# Mutating an antibody Fv against a thiamine-binding protein domain

The target is a thiamine-binding protein domain-containing protein from an Acidimicrobiia bacterium.

Target sequence (residues cited without prefix): MGIVHIEFFVEPFSEGSPGPHVEAAIAAFEDLGIATDVGPFATTAAGEPERLAQAVAVMIRDATQAGATRIALRLERPGLEPPDAPARAGDE

Starting Fv (heavy chain H:, light chain L:, each numbered sequentially): VH: QVQLLQSGAELVRPGASVTLSCKASGYTFTSGIIHWVKQTPVRGLDWIGAFIPLVDSAASNQKVKGRAILTADKSSSTAYMELRSLTSEDSAVYYCTRHDHIEYDWVWGTGTTVTVSS VL: DVLMTQTPLSLPVSLGGQASISCRSSQSLSHKYRKNRLEWYLQKPGQSPKLLIYKASNRASGVPDRFSGSGSGTDFTLKISRVETEDLGVYYCFQSLQIPLTFGGGTKLEIK

Structure prediction before any mutation:
């Protein structure tokens, strides 16, 4: 079982620095030793599925308590790109 | 290979609206964020806003407050920007760009020239 | 809003020479746990912008090693060694940490 990438969005989105709900989500990963890459909308991390599952559980609890109204995530194995339906039509 | 194909040039009158399209290919549409950027010779590059297909949400620059409406059609992998109440200040080249946060890539579309004139 | 100040506005160089472009942000481009989210773009005449450097110092795929980015916090530099004619165009820095996302004013690289 290899390294998996996670991308997560924690709404509401805000101008300026991340709000407390986003900070709580980031901390859920960082406090477990999982480094994050924080963007203006999304945050990404990578790790073994079991470790990511632990972090996601903490994120759900702590980010919702801190005011998150929606949390969305996707997990992806690097180098395995799913077929893009428009890509089949738009590939050159 | 990620590609963003933008709609053709627009010539519009002041006060009108225009809708620009950005057709994405080469990736799963929900795996990236579509940003819109305005370019003029005087001001350079200005970020307009972003649409996030995974959560069907948008955010935009306060400078365009209420005038820029960002949407997408997931079934056609196409992002849209509607600009309302056009003035000559809106004459510009408009780009869409897709950000993949996991692979950390910014791929730019071909650009659409909008000319607002009487 | 994070103000991005680029210098110089115009940069004449000799072929084979070195160029150095500065970008200063009005606020730190770091989060508490995090890497500088500053990108460098090149826009060649008649083309869309193209990513050169991401997170201050990482070269994008296909970018030659004569391009290097450095800096952290509020002060960032793009260096180009052995400048070639294909390097001509306008260079932009861009911050992608805070909404609204913002660009520097651009630096036009041209041959003396």
């Amino acid at each position: 079982m290899g390294i998996v990438h996670i991308e997560f969005f924690v709404e509401p989105f805000s101008e300026g620095s991340p709000g407390p709900h986003v900070e709580a989500a980031i901390a859920a990963f960082e406090d477990l030793g999982i480094a994050t890459d924080v963007g203006p909308f999304a945050t990404t991390a990578a790790g073994e599925p079991e470790r990511l599952a632990q972090a996601v559980a903490v994120m759900i609890r702590d980010a919702t308590q801190a005011g998150a109204t929606r949390i969305a995530l996707r997990l992806e194995r690097p180098g395995l790109e799913p077929p893009d339906a428009p890509a089949r039509a738009g590939d050159e | 290979q990620v590609q963003l194909l933008q709609s053709g040039a627009e010539l519009v009158r002041p006060g009108a609206s225009v809708t620009l399209s950005c057709k994405a290919s080469g990736y799963t549409f929900t795996s990236g964020i579509i940003h819109w950027v305005k370019q003029t010779p005087v001001r350079g590059l200005d970020w307009i806003g972003a649409f996030i297909p995974l959560v069907d949400s948008a955010a935009s620059n306060q400078k365009v407050k209420g005038r820029a409406i960002l949407t997408a059609d997931k079934s056609s992998s196409t992002a849209y920007m509607e600009l309302r109440s056009l003035t000559s200040e809106d004459s510009a080249v408009y780009y869409c760009t897709r950000h993949d946060h996991i692979e950390y890539d910014w791929v730019w579309g071909t650009g659409t020239t909008v000319t607002v004139s009487s | 809003d994070v103000l991005m100040t680029q210098t110089p506005l115009s940069l004449p160089v000799s072929l084979g020479g070195q160029a150095s472009i500065s970008c200063r942000s009005s606020q730190s481009l770091s989060h508490k746990y995090r890497k500088n989210r500053l990108e460098w773009y090149l826009q060649k005449p008649g083309q869309s912008p193209k990513l050169l450097i991401y997170k201050a110092s990482n070269r994008a795929s296909g970018v030659p090693d004569r391009f290097s980015g450095s800096g952290s916090g509020t002060d960032f530099t793009l260096k180009i060694s052995r400048v070639e004619t294909e390097d001509l165009g306008v260079y932009y820095c861009f911050q992608s940490l805070q909404i609204p996302l913002t660009f520097g004013g651009g630096t036009k690289l041209e041959i003396k």

All structures and binding effects described here are computed predictions, not laboratory measurements.

## 1. H:Ile33Pro/L:Tyr33Leu

This mutant is predicted to destabilize the complex. In CDR-H1, isoleucine packs against both Phe9 and Phe41, whereas the shorter proline reaches only Phe41. In CDR-L1, leucine keeps the tyrosine's contact with Ile26 on the target helix but exchanges Glu30 for Glu23. The H:Asp100 salt bridge to Arg74 also disappears, so the cause is unresolved.

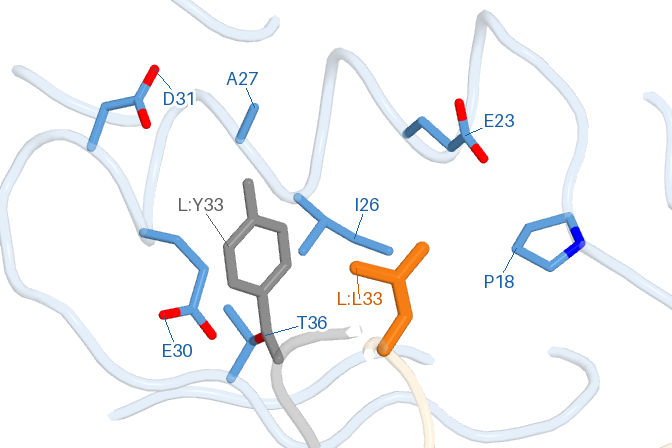
L:Tyr33Leu near Glu23, Ile26 and Glu30, with the old side chain gray, the new one orange and target residues blue. These views use one predicted model apiece and draw its polar contacts as dashes; the text goes by what most predictions agree on, which may be fewer bonds.

## 2. H:Thr28Asn/H:Ile33Tyr/H:Ile102Leu

Predicted stability is essentially unchanged, and the baseline stays. H:Tyr33 preserves the packing on Phe9 and Phe41, as suits an aromatic ring. In CDR-H3, H:Leu102 keeps Thr44 but gives up His5 and Glu7, while H:Asn28 loses only a marginal contact with Pro82.

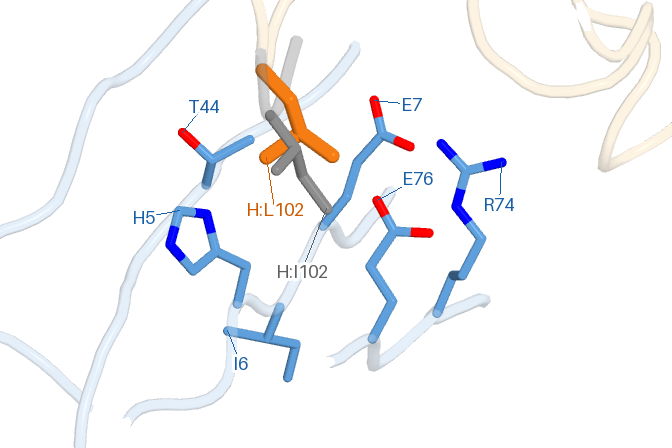
H:Ile102Leu near His5, Glu7 and Thr44.

## 3. H:Ile52Tyr/H:Ala59Pro/L:Ile99Phe

The result is a large predicted loss. In CDR-H2, H:Ile52 packs against Phe9, Phe13 and Phe41; tyrosine retains only Phe9 and hydrogen-bonds to Glu7. H:Pro59 and, in CDR-L3, L:Phe99 both reach Phe13, but the latter loses its backbone hydrogen bond with Gly16. Framework residue H:Trp47 also leaves Phe41, suggesting that added bulk disturbs a close hydrophobic fit.

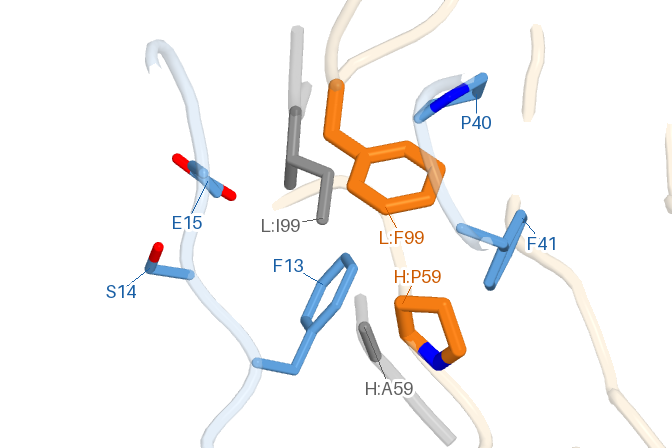
L:Ile99Phe and H:Ala59Pro near Phe13, Glu15, Pro40 and Phe41.

## 4. H:Tyr27Ile/H:Ile102Val

These mutations are predicted to be neutral and are not retained. The CDR-H1 tyrosine only brushes Ala87, and its replacement has no consistent partner. The smaller H:Val102 merely grazes His5, and the H:Asp100 salt bridge to Arg74 is lost. Neither that bridge nor the packing at H:102 appears essential.

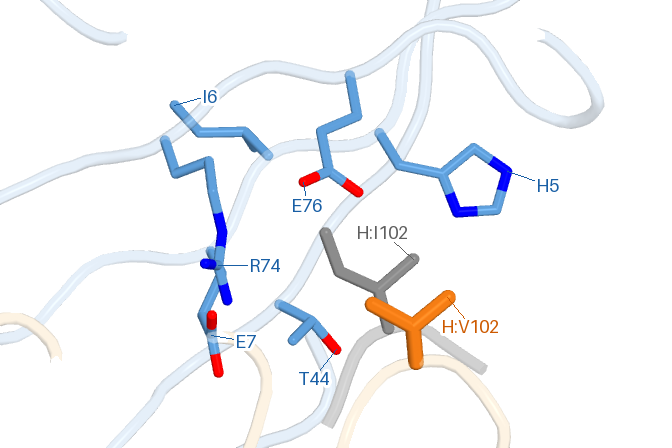
H:Ile102Val near His5, Glu7 and Thr44.

## 5. H:Ile102His/L:Tyr33Arg/L:Gln98Thr

Predicted stability stays level with the baseline, which is kept. H:His102 contacts His5 and Thr44 but not Glu7, and L:Thr98 rests on Gly16 as glutamine does. L:Arg33 is long enough to keep Ile26 and Glu30 while forming a salt bridge with Glu23, yet this charge pair on the acidic helix brings no evident net benefit.

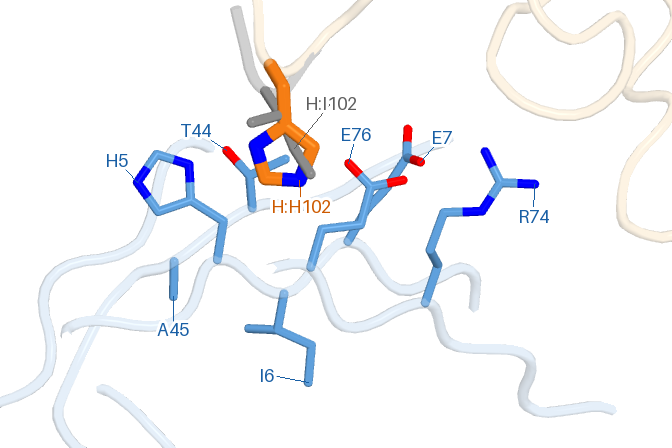
H:Ile102His near His5, Glu7 and Thr44.

## 6. H:Val55Ala/H:Ile102Phe/L:Arg34Leu

This combination is predicted to stabilize the complex and becomes the baseline. H:Phe102 adds Ile6 to the isoleucine's strand contacts. In CDR-H2, H:Ala55 stops packing on Arg70 but keeps its backbone hydrogen bond there, and neighbouring H:Leu54 gains Ala72, Leu73 and Arg74. In CDR-L1, L:Leu34 touches Val38 as arginine does. Closer packing against the strands may explain the gain, although no mutation is isolated.

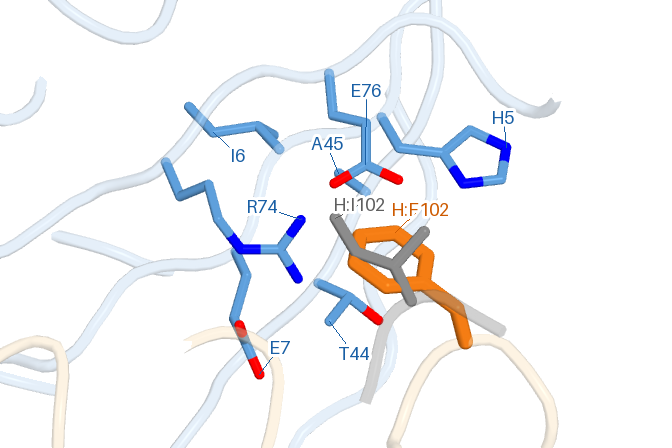
H:Ile102Phe near His5, Ile6, Glu7 and Thr44.

## 7. H:Gly26Ser/H:Phe29Arg

A predicted loss follows, even though H:Arg29 forms a salt bridge with Glu76. Neither original CDR-H1 residue contacts the target consistently, nor does the new serine, so the contacts do not explain the outcome. Phenylalanine here usually anchors the loop within the antibody, and that support may be lost.

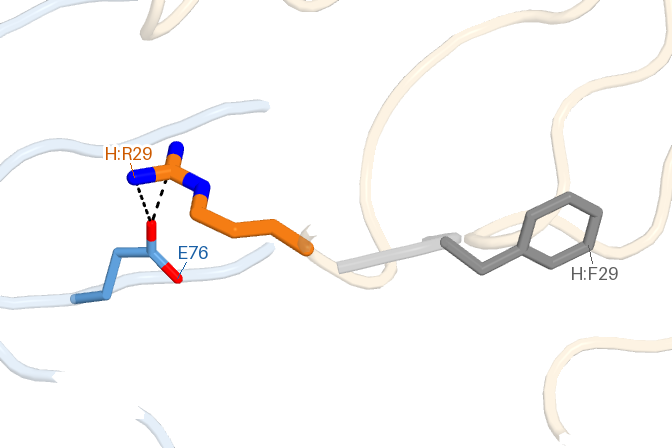
H:Phe29Arg near Glu76, with the old binder laid onto the new pose.

## 8. H:Phe29His/H:Thr30Ile/L:Tyr33Leu/L:Arg37Val

This mutant is predicted to destabilize the complex strongly. In CDR-L1, L:Arg37 forms a salt bridge with Asp37, which the short, uncharged valine cannot replace. L:Leu33 again trades Glu30 for Glu23. H:His29 only grazes Ala87, and H:Ile30 loses a faint contact with Arg74. The broken charge pair is a plausible cause, though removing H:Phe29 may contribute.

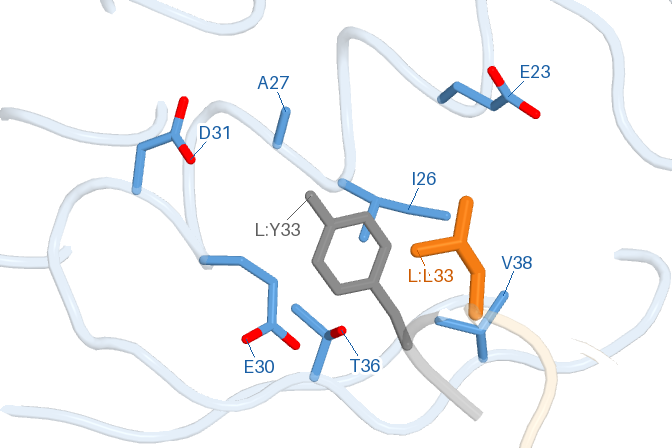
L:Tyr33Leu near Glu23, Ile26 and Glu30.

## 9. H:Tyr27Phe/H:Ala50Ile/H:Ala59Gly/H:Phe102Leu

The predicted loss is large. Both CDR-H2 alanines pack on Phe41: the bulkier H:Ile50 still does, H:Gly59 does not, and H:Ile52 also loses this ring. H:Leu102 gives up Ile6 and Glu7, while H:Phe27 is peripheral. Since leucine at H:102 is tolerated in mutant 2, reshaping the pocket around Phe41 is the likelier cause.

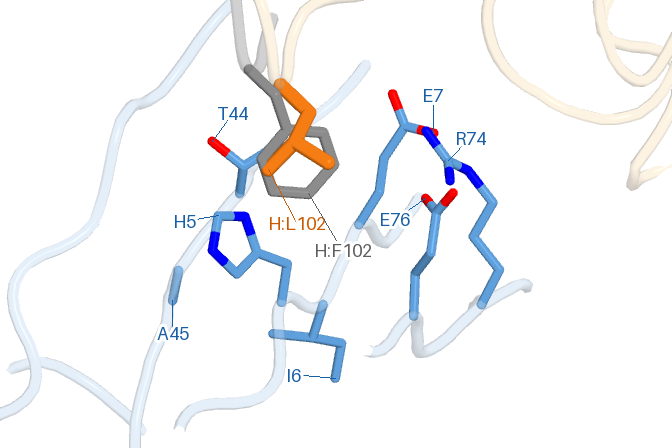
H:Phe102Leu near His5, Ile6, Glu7 and Thr44.

## 10. H:Ser31Gln/L:Leu97Phe

The pair yields a predicted gain and is carried forward. In CDR-H1, serine only grazes Arg74, whereas the longer glutamine packs against it and hydrogen-bonds to Glu76. H:Phe102 also gains Arg74, although H:Tyr104 loses its hold on Asp37. CDR-L3 position L:97 remains marginal to Pro40, so glutamine is the more apparent, though unproven, contributor.

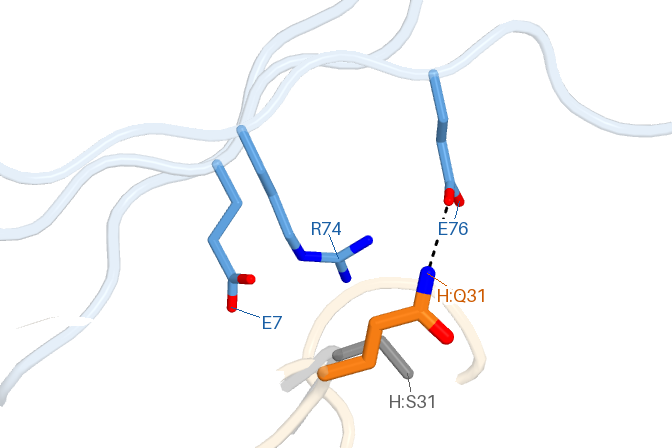
H:Ser31Gln near Glu7, Arg74 and Glu76.

## 11. H:Ile52Ala/L:Gln98Leu/L:Leu101Phe

Marked destabilization is predicted. H:Ala52 keeps Phe9 but is too short to reach Phe13 and Phe41. In CDR-L3, L:Leu98 preserves the Gly16 contact, and L:Phe101 adds Phe41 to its packing on Pro40. Together with mutant 3, this suggests that H:52 needs a side chain able to meet all three rings.

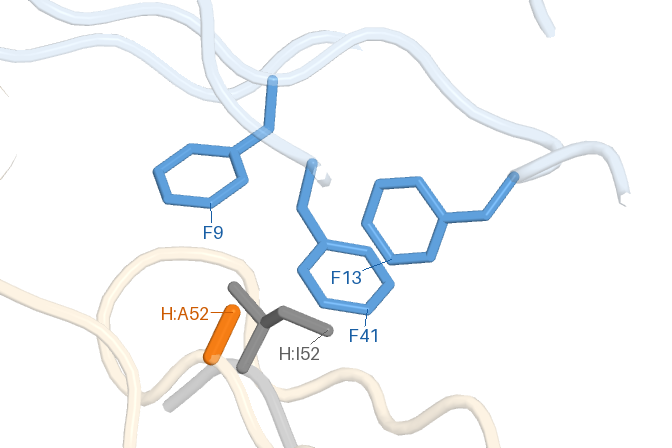
H:Ile52Ala near Phe9, Phe13 and Phe41.

## 12. H:Tyr104His/L:Ser30Val/L:Leu34Arg/L:Ser96Asp

These mutations are predicted to stabilize the complex, and all enter the baseline. Restoring L:Arg34 extends its packing from Val38 to Pro18, and L:Asp96 turns a faint CDR-L3 contact with Pro40 into a steady one. In CDR-H3, H:His104 now grazes Asp37 and H:His101 packs against it, while L:Val30, like serine, has no regular partner. Fuller coverage of the target loops may underlie the gain.

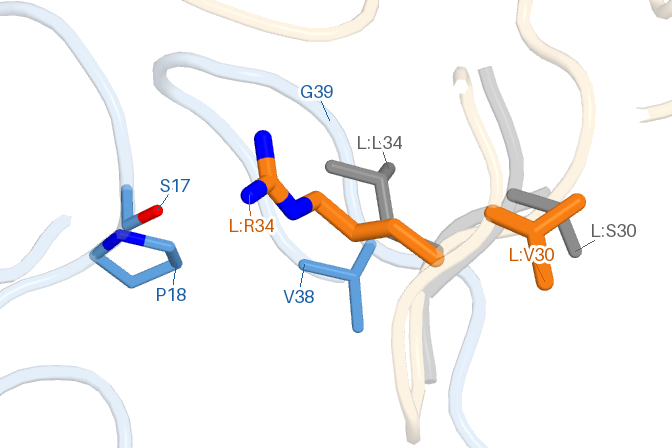
L:Leu34Arg and L:Ser30Val near Ser17, Pro18, Val38 and Gly39.

## 13. H:Ile33Trp/H:Leu54Met/L:Arg34Val/L:Ile99Asn

A large loss is predicted. H:Trp33 keeps Phe9 and Phe41, adds Ala42 and hydrogen-bonds to Glu7, but H:Ala50 and H:Ile52 both lose Phe41, perhaps through crowding. H:Met54 relinquishes Ala72 and Leu73, and L:Val34 relinquishes Pro18. L:Asn99 hydrogen-bonds to the Ser14 backbone but places a polar group beside Phe41. The new hydrogen bonds apparently fail to offset the lost packing.

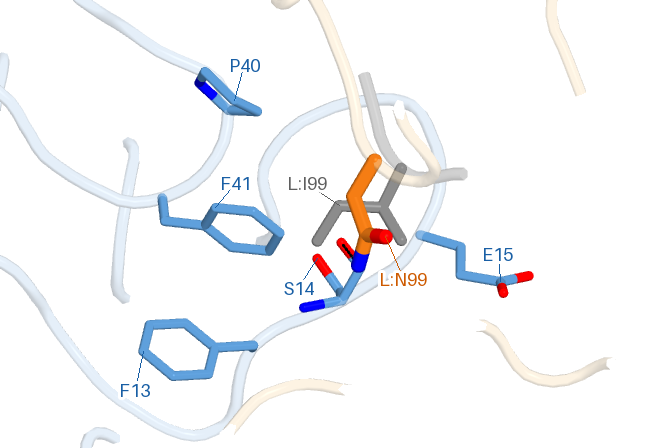
L:Ile99Asn near Ser14, Glu15 and Phe41.

## 14. H:His101Asn/H:Phe102Asn

No appreciable change in stability is predicted, so the baseline stands. H:Asn101 no longer packs on Asp37 but keeps the hydrogen bond to its backbone and adds one to Thr44. H:Asn102 retains only Thr44, abandoning His5, Ile6, Glu7 and Arg74. Unless the two mutations offset each other, the phenylalanine contributes less than its broad contact suggests.

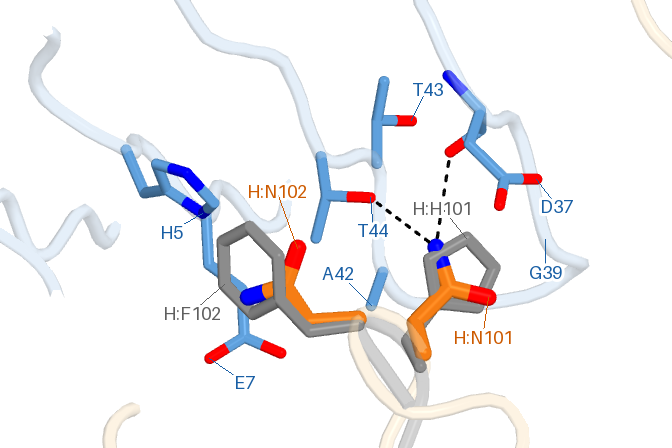
H:His101Asn and H:Phe102Asn near His5, Glu7, Asp37 and Thr44.

## 15. H:Phe29Trp/H:Phe102Leu/L:Tyr33Asn/L:Leu101Phe

The mutant shows a large predicted loss. H:Trp29 remains away from the target, and H:Leu102 sheds only Ile6. L:Asn33 hydrogen-bonds to Glu30 and touches Val38 but leaves the hydrophobic Ile26. L:Phe101 again reaches Phe41, while H:His35 loses it. Crowding at Phe41, poorer helix coverage and a disturbed CDR-H1 are all possible causes.

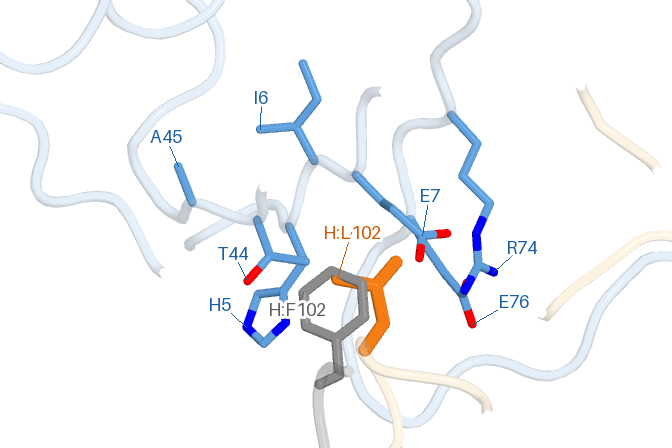
H:Phe102Leu near His5, Glu7, Thr44 and Arg74.

## 16. H:Tyr27Phe/H:Leu54Tyr/H:Asp56Leu/H:Ser57Gly

These changes are predicted to destabilize the complex substantially. H:Tyr54 keeps the leucine's strand partners, H:56 still only brushes Arg70, and H:27 has no steady contact. H:Gly57 lacks the hydroxyl that bonds to Glu11 and may loosen CDR-H2, but the contacts explain a loss of this size only partly.

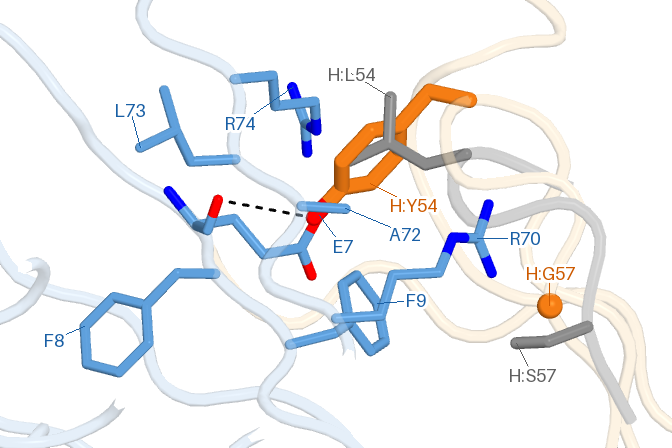
H:Leu54Tyr and H:Ser57Gly near Phe9, Arg70, Ala72, Leu73 and Arg74.

## The best design and what the target favors

Mutant 12 is the best design, with a confidently modelled interface and a large predicted gain over the start. It carries H:Ser31Gln/H:Val55Ala/H:Ile102Phe/H:Tyr104His/L:Ser30Val/L:Ser96Asp/L:Leu97Phe.

Final sequence: VH: QVQLLQSGAELVRPGASVTLSCKASGYTFTQGIIHWVKQTPVRGLDWIGAFIPLADSAASNQKVKGRAILTADKSSSTAYMELRSLTSEDSAVYYCTRHDHFEHDWVWGTGTTVTVSS VL: DVLMTQTPLSLPVSLGGQASISCRSSQSLVHKYRKNRLEWYLQKPGQSPKLLIYKASNRASGVPDRFSGSGSGTDFTLKISRVETEDLGVYYCFQDFQIPLTFGGGTKLEIK

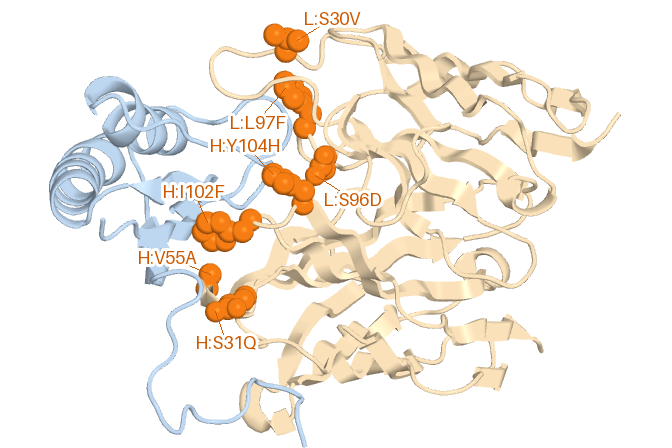
The final complex, with the target pale blue, the binder pale orange and side chains differing from the start as orange spheres.

Because mutations always come in groups, preferences at single positions are inferences. The predictions chiefly favor a close fit around Phe41 and the neighbouring Phe9 and Phe13. This calls for medium-sized aliphatic side chains at H:33 (where tyrosine is also tolerated), H:52, L:99 and L:101, alanines at H:50 and H:59, and retention of H:His35 and H:Trp47. Every mutant in which H:52 loses Phe41 shows a large predicted loss.

On the strands, the predictions favor leucine at H:54 beside a small H:55, a hydroxyl at H:57 for Glu11, and glutamine at H:31 for Arg74 and Glu76. H:102 accepts varied side chains. On the target loops, they favor positive charges at L:37 and L:55 for Asp37, a hydrogen bond from H:101 to its backbone, arginine at L:34 over Pro18 and Val38, and aspartate at L:96 against Pro40. The helix is best met by a long L:33 spanning Ile26 and Glu30.

The changes to avoid are crowding or hollowing the Phe41 pocket, removing the L:Arg37 charge, replacing H:Phe29, and trading hydrophobic core packing for new polar contacts.